# A nanobody against an SmpA/OmlA domain lipoprotein

The target is a lipoprotein SmpA/OmlA domain-containing protein from Rhodocyclales.

Target sequence: MIVVAMFALTACASHGTRFDMADVEAMQPGVTTYDEAVQKLGKPKAQNFAADGSKTVTWIYATALGARGTKIAFDKDGKMVRIMSKVE

Starting nanobody, numbered sequentially along the chain: QVQLQESGGGLVQPGGSLRLSCAASGRTSSNANDSWFRQAPGKEREFVATAGFFTGTTFYADSVQGRFTVSRDNAKNTVYLQMNSLKPEDTAVYYCAIDVFDEDAGFREYWGQGTQVTVSS

Backbone model:
Amino acid sequence: MIVVAMFALTACASHGTRFDMADVEAMQPGVTTYDEAVQKLGKPKAQNFAADGSKTVTWIYATALGARGTKIAFDKDGKMVRIMSKVE
Amino acid sequence: QVQLQESGGGLVQPGGSLRLSCAASGRTSSNANDSWFRQAPGKEREFVATAGFFTGTTFYADSVQGRFTVSRDNAKNTVYLQMNSLKPEDTAVYYCAIDVFDEDAGFREYWGQGTQVTVSS
């Protein structure tokens, strides 16, 4: 019944948290923080830190039906600098 | 395998213009962004400009805003950086980079060899 469908969906699900690219596109350079980005996009796939405390952060949501991803730069104060890459 | 080749660098006087080109070859099925960076002697590589592939949105570093314009010719698989009103502080090696998406590995950056731009009177 419903349990089999929910189990199958969970077992075939994704890696990453589902996020909408519209939420990425709504982020504002110099305003949006890393914490706000995590709140909207979920747990990131990867982070790369620079010596000055800045970082680039990658989010991926992938399923058997497709994938989307974005990479966003944040400054040392945790404020968004720019969207470096995105794909849907 | 992706390969990038920059060209168009050279010596130019202050106030002059140059147009850089970045030709891509090899497989580039899912370009997420094409970007320009530069590195002056003794300084860290810094971001210059990006041409958003899916967003249509371009971004420029504050130091080049209004003077540099990025554009793309998809038929030639080439990205351009038009540099106007050049200043001595624009002297650097200019690199193009692309980010290619793989759903398993994530984003992978590819970089060109660089082209020298020298702005001197």

Every structure and binding outcome here is a prediction from modeled complexes, and none is a measurement.

## CDR1 and CDR2 along the C-terminal strand

Round 1 puts N33->Q, G52->Y and T57->S in the binder, giving a better predicted binder than the start. Where G52 made no steady contact, Y52 packs against the target's I83 and K86 and hydrogen-bonds to the I83 backbone. Q33 still rests on target S85 but lacks the bond N33 made to the M84 backbone, and S57 just grazes K86. The tyrosine looks like the main gain, though it is not tested alone. All three substitutions enter the parent sequence.

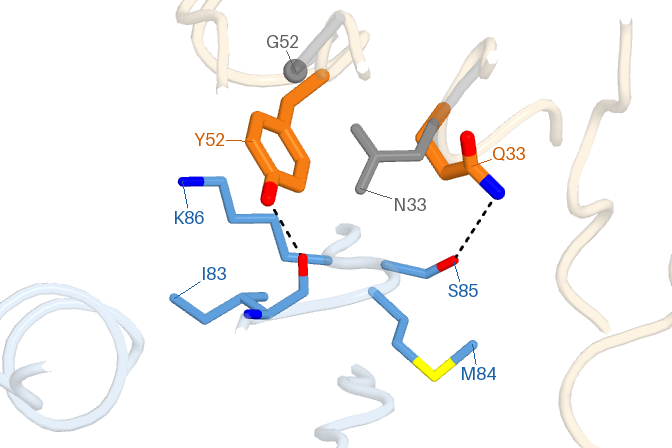
N33->Q and G52->Y beside target I83, M84, S85 and K86, with old side chains gray, new ones orange and target residues blue. In every panel, a dashed line is a polar contact in that particular model; the text counts only contacts that most of the models share.

## CDR3 on the target's strands

After F54->G, S57->M and F107->L in round 2, the binder is predicted to bind far more loosely, and no reliable complex forms in the model. In the parent, F54 leans on target E88, while F107 covers T58, G69, T70, K71 and S85. Glycine leaves no side chain for an aromatic ring to lie over, so the patch around G69 plausibly suits one. Two rings go at once, however, and neither can take sole blame. The parent stays.

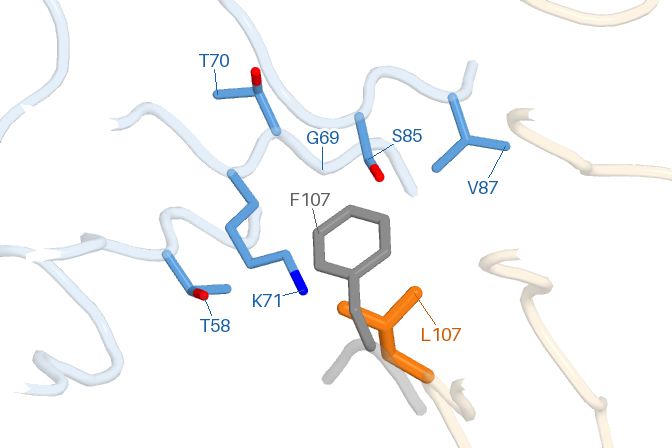
F107->L, laid onto the parent's pose, with target T58, G69, T70, K71, S85 and V87.

Under A32->T and F107->L in round 3, the interface is expected to become much weaker, again without a settled pose. Threonine adds a branch where the binder's A32 sits against target S85. The recurrence of L107 strengthens the suspicion that leucine cannot replace the broad, flat ring, although crowding at position 32 could also contribute.

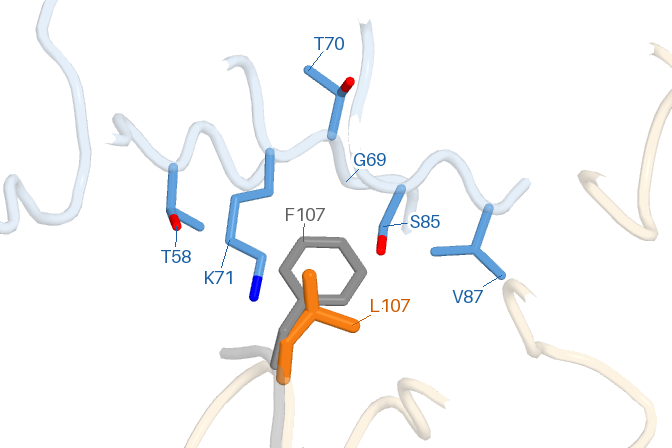
F107->L on the parent's pose, against target T58, G69, T70, K71, S85 and V87.

Swapped into the parent in round 4, F54->L and G106->L severely impair predicted binding, leaving the binder's placement uncertain. The first removes the ring next to target E88. The second replaces a glycine that only brushes target I60. Leucine might seem a natural partner for isoleucine, but the CDR3 loop may need glycine's small size or backbone freedom just before F107.

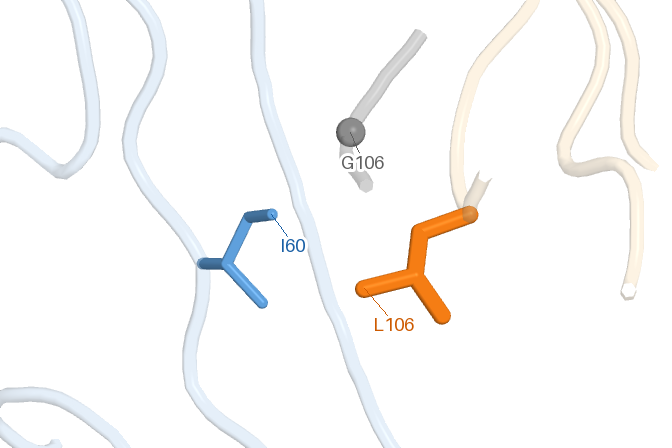
G106->L, superimposed on the parent's pose, near target I60.

Round 5 places F101->T, E103->I and G106->W in the binder, for a much poorer predicted binder that the model cannot dock convincingly. The parent's F101 spreads over target I60, A67, R68, G69 and V87, a largely nonpolar patch that threonine is probably too small to cover. E103 had rested on target A62 and A67, and tryptophan adds considerable bulk at 106. The effects cannot be separated, and the round 1 design remains the parent.

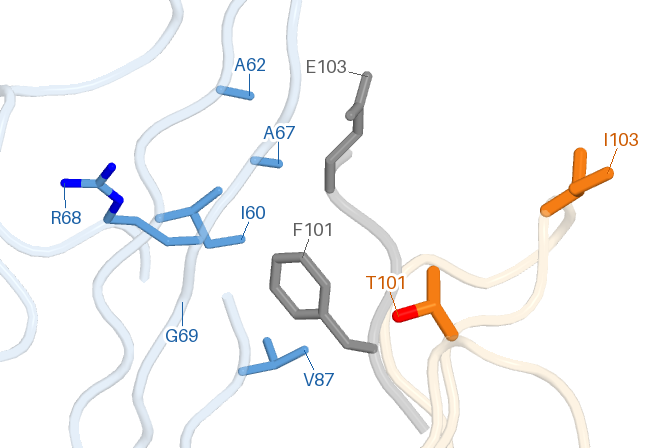
F101->T and E103->I on the parent's pose, with target I60, A62, A67, R68, G69 and V87.

## The CDR2 flank and its neighbors

After F54->G, F59->Y and D99->N in round 6, the binder is expected to bind far more loosely, with no dependable pose. The parent's D99 forms a salt bridge with target K71 and a hydrogen bond to S85. Asparagine keeps the shape but loses the charge, which may be costly. The variant also drops the F54 ring and adds a hydroxyl to the ring that lies against target R82.

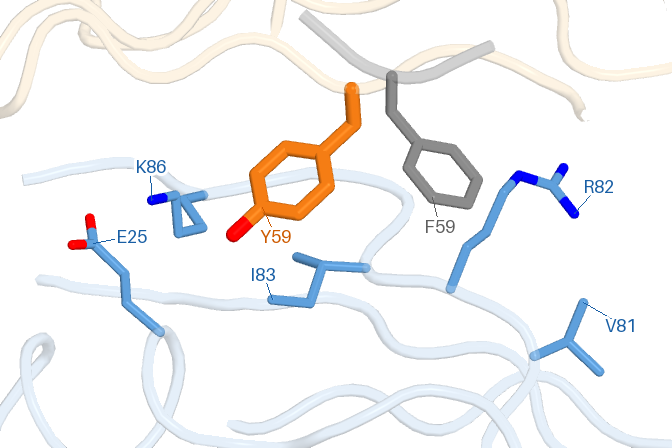
F59->Y with target E25, V81, R82, I83 and K86.

Under T50->I and S57->N in round 7, the modeled interface becomes weaker and the binder shifts. I50, replacing a threonine with no steady contact, packs on target P29, as does the binder's F47. N57 trades a glancing touch on K86 for a hydrogen bond to the target's E25 backbone. Meanwhile Y52 gives up the I83 backbone for that of M27, F47 leaves R82, and Q33 leaves S85. The new contacts apparently do not repay the lost grip on the strand, and the parent is kept.

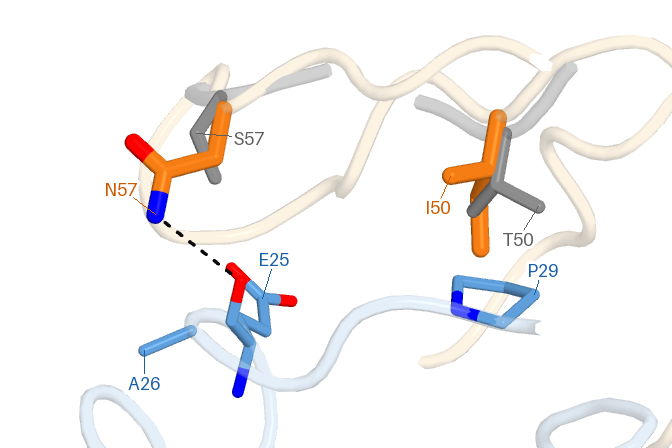
S57->N and T50->I near target E25, A26 and P29, with the parent laid onto the new pose.

Introduced into the parent in round 8, Q33->N, Y52->L and F54->K sharply reduce predicted binding, and no clear binding mode emerges. The starting design docked with N33, so suspicion falls more on the other two. Leucine cannot reproduce tyrosine's hydrogen bond to target I83. Lysine could in principle pair with target E88, but that prospect does not rescue this combination.

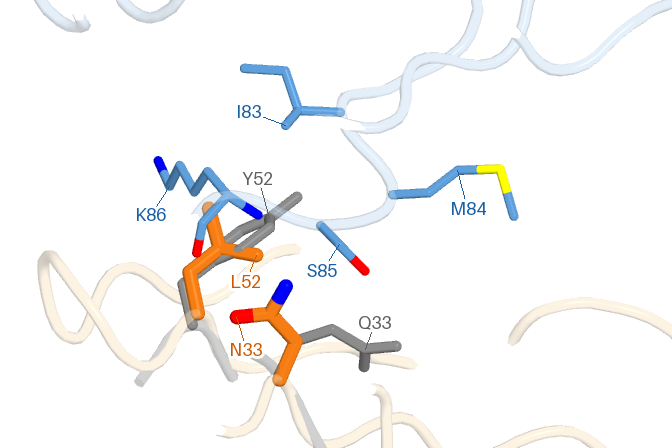
Y52->L and Q33->N, overlaid on the parent's pose, along target I83, M84, S85 and K86.

## Rings and charges around CDR3

Round 9 brings Y52->F, F101->L and E109->V into the binder, and the prediction is a far poorer binder with no trustworthy orientation. Each substitution takes something away: the hydroxyl from the residue bonded to target I83, the ring over I60 and V87, and the salt bridge to K71. Their individual costs remain unknown.

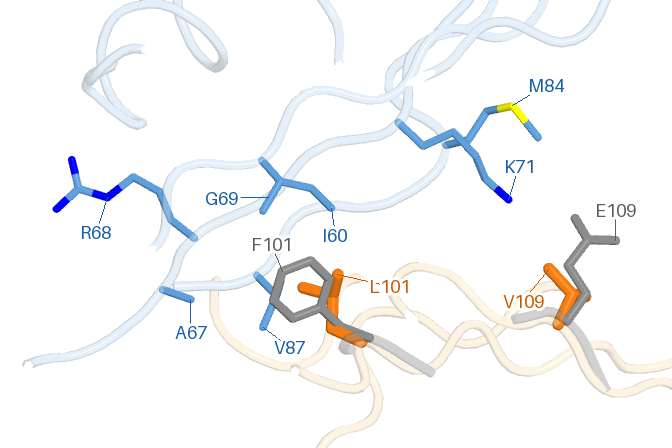
F101->L and E109->V on the parent's pose, with target I60, A67, R68, G69, K71, M84 and V87.

After T50->V and E103->D in round 10, predicted binding is much looser, and the model fails to settle on a complex. Both changes are conservative, and T50 has no steady partner on the target. Shortening E103 may pull its charge closer to the nonpolar target residues A62 and A67, but the contacts do not really explain so large a loss.

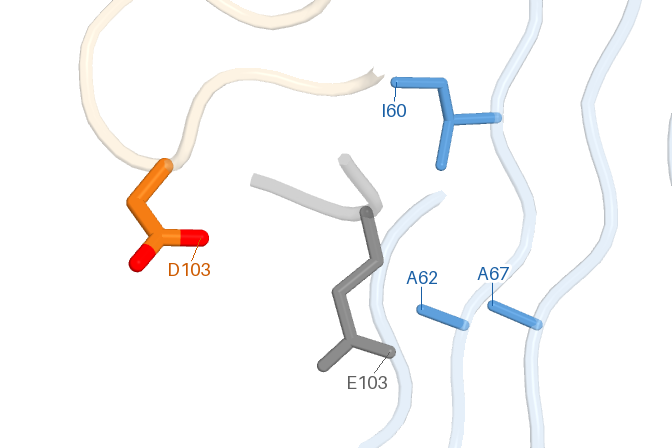
E103->D, placed on the parent's pose, beside target I60, A62 and A67.

Under A32->K, Y52->L and D104->T in round 11, the computed interface becomes far weaker and loses its defined geometry. Lysine puts a long, charged side chain where alanine fits against target S85, and leucine again forfeits the tyrosine's bond to I83. D104 reaches target K45 through its own backbone, which threonine could also do, so it is the less obvious suspect.

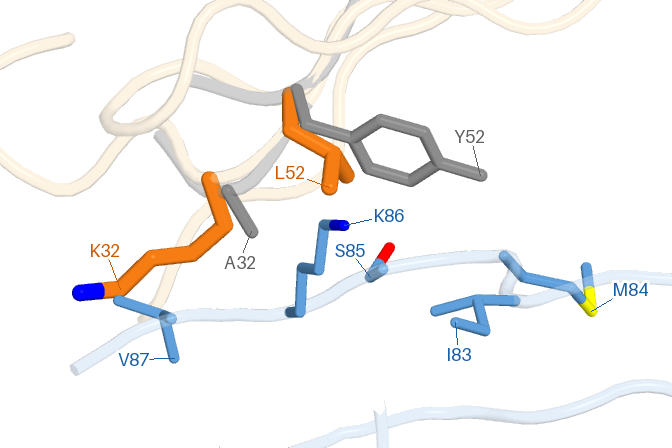
Y52->L and A32->K on the parent's pose, with target I83 through V87.

Swapped into the parent in round 12, F54->Y and F101->N greatly impair modeled binding, with no convincing arrangement of the two chains. Tyrosine preserves the ring beside target E88, whereas asparagine sets a small polar amide on the patch around I60 and V87. The latter seems the likelier cause, though it is not isolated. The parent is still the round 1 design.

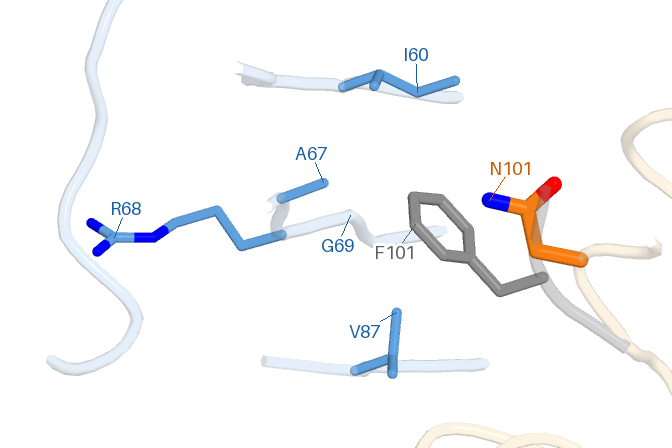
F101->N, laid onto the parent's pose, over target I60, A67, R68, G69 and V87.

Round 13 puts T55->S and D104->R in the binder, yielding a better predicted binder than the parent. S55 skims target E25 and K86 just as threonine did. R104 keeps the backbone hydrogen bond to target K45, as one might expect of a bond that does not use the side chain. Nearby in CDR2, F54 gains contact with target V87. The substituted residues' own contacts do not account for the improvement, but both are carried forward.

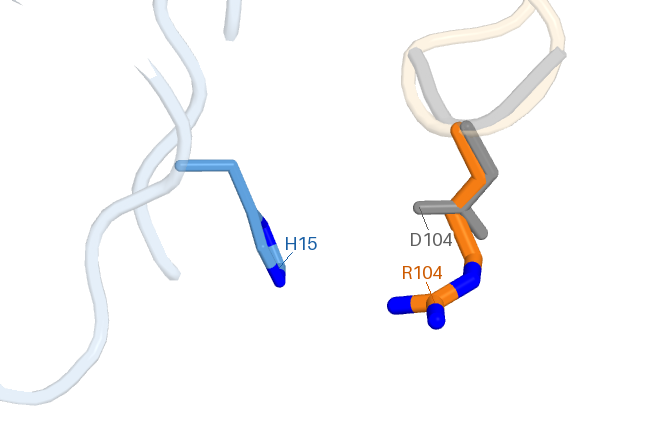
D104->R with target H15.

After D99->F and F107->Y in round 14, the binder is predicted to bind far more loosely than this new parent, and its position becomes uncertain. Phenylalanine at 99 can make neither the salt bridge to target K71 nor the hydrogen bond to S85. Tyrosine keeps the ring at 107, but its hydroxyl may find no room or partner on the surface around target G69.

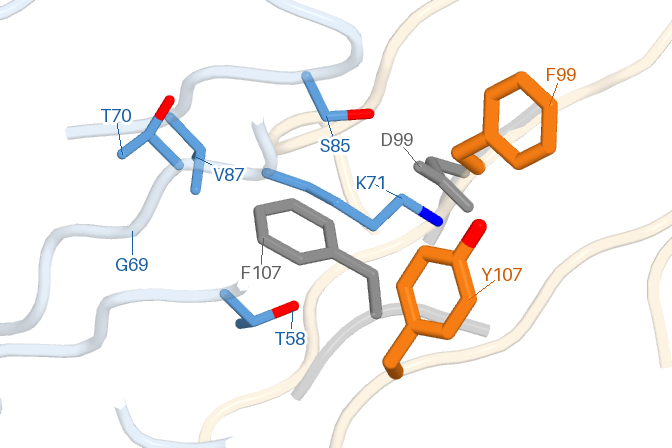
F107->Y and D99->F on the parent's pose, with target T58, G69, T70, K71, S85 and V87.

Under F101->I, F107->Y and E109->K in round 15, the interface is expected to be much weaker, and again no reliable pose appears. Both CDR3 rings change, and the glutamate paired with target K71 becomes a lysine that could repel it. Isoleucine is nonpolar, but may lack the reach of F101 across the target's I60, A67, G69 and V87. The round 13 parent stands.

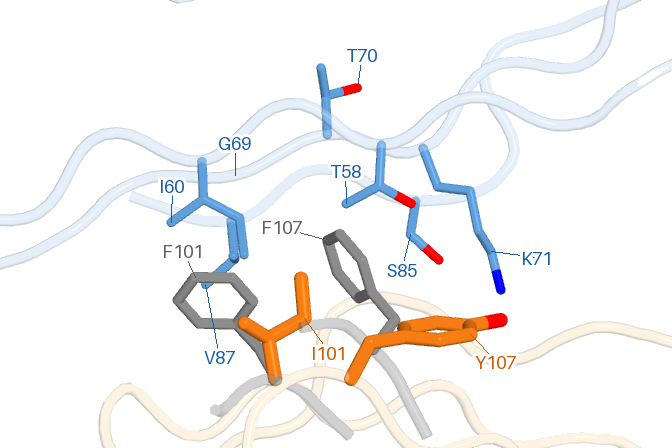
F107->Y and F101->I, superimposed on the parent's pose, with target T58, I60, G69, T70, K71, S85 and V87.

## The A67 patch and the I83 to K86 stretch

Introduced into the parent in round 16, N31->S, D34->M and E103->V boost predicted binding. Neither CDR1 position holds a steady contact before or after, yet the binder's Q33 gains a hydrogen bond to the target's M84 backbone, perhaps because the loop settles differently. V103 keeps target A67 and lets go of A62, offering a nonpolar partner in place of a charge. F54 regains target E88, while F101 loses G69 and E109 loses its salt bridge to K71, which therefore appears dispensable here. All three substitutions join the parent.

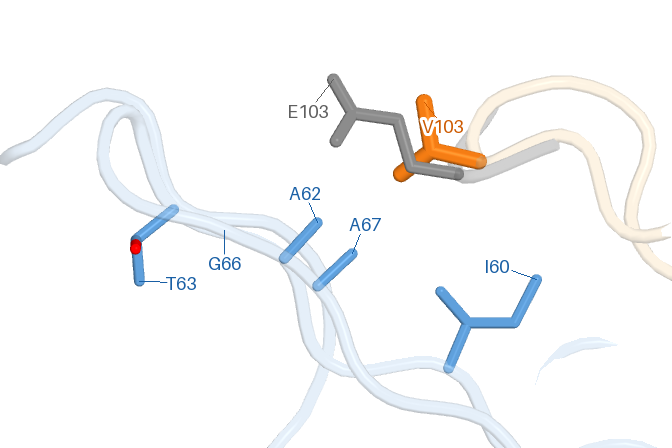
E103->V with target I60, A62, T63, G66 and A67.

Round 17 places Y52->D and S57->P in the binder, making a far poorer predicted binder, though one that still docks. D52 retains none of the tyrosine's contacts with target I83 and K86. S57 hydrogen-bonds to K86 in this parent, whereas proline only grazes it. The binder's Q33 also loses its bonds to M84 and S85, and F54 leaves E88. F59 picks up target I83, apparently too little to offset the loosening along the strand.

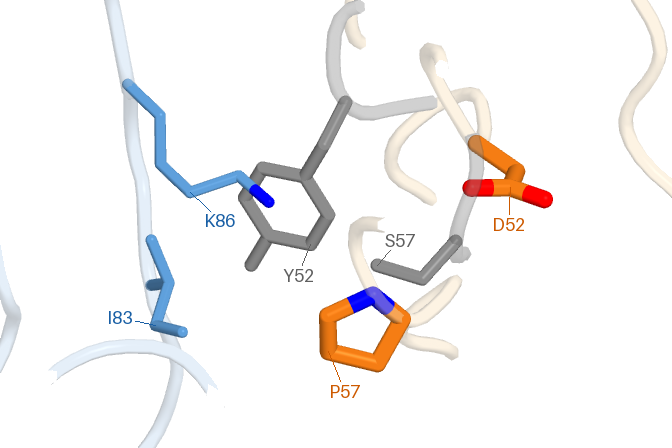
Y52->D and S57->P beside target I83 and K86, with the parent laid onto the new pose.

After Y52->H, F59->R and G106->D in round 18, the binder is expected to bind much more loosely, with no credible docking. Histidine is shorter than tyrosine and may not reach the target's I83 backbone. Arginine replaces a ring packed on target P29 and R82, bringing like charges together, and aspartate sets a charge beside target I60. Any of these could contribute, and none is kept.

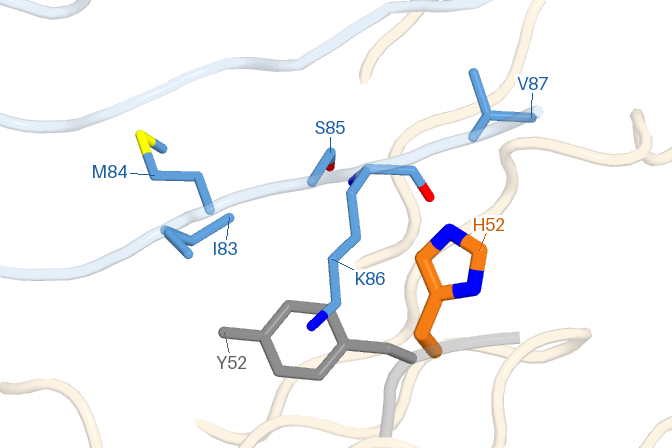
Y52->H on the parent's pose, with target I83 through V87.

## What this target wants

The best design comes from round 16 and carries N31->S, N33->Q, D34->M, G52->Y, T55->S, T57->S, E103->V and D104->R. It is predicted to bind far better than the start, with a confidently modeled interface.

Final sequence: QVQLQESGGGLVQPGGSLRLSCAASGRTSSSAQMSWFRQAPGKEREFVATAYFFSGSTFYADSVQGRFTVSRDNAKNTVYLQMNSLKPEDTAVYYCAIDVFDVRAGFREYWGQGTQVTVSS

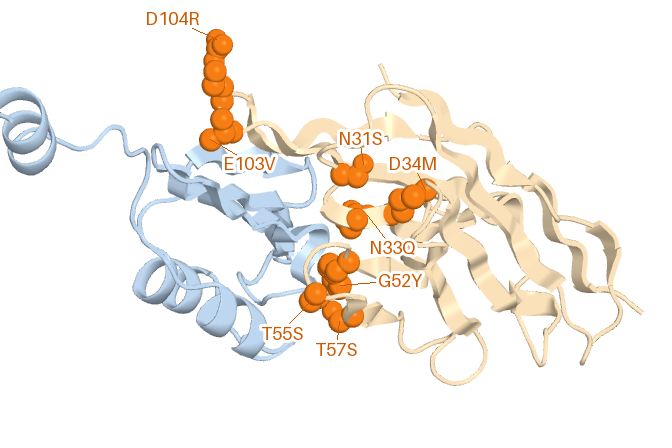
The whole final complex, with the target pale blue, the binder pale orange and side chains that differ from the start as orange spheres.

The predictions favor a binder that grips the target's C-terminal strand with both rings and hydrogen bonds. The binder's Y52 packs on I83 and K86 and bonds to the I83 backbone, Q33 bonds to M84 and S85, and S57 bonds to K86. The binder's F37, F47 and F59 gather around target R82, while F54 lies against M21 and E88.

In CDR3, the predictions favor phenylalanine at 101 over target I60 and V87, phenylalanine at 107 over the G69 patch, and aspartate at 99 to engage K71 and S85. Valine at 103 suits target A67, and position 104 accepts either charge.

The models argue against replacing Y52, F54, F101 or F107, removing the charge from D99, enlarging A32 or G106, or drawing CDR2 toward target P29 at the expense of the strand. Since every round changes several residues together, these preferences are inferences from combinations.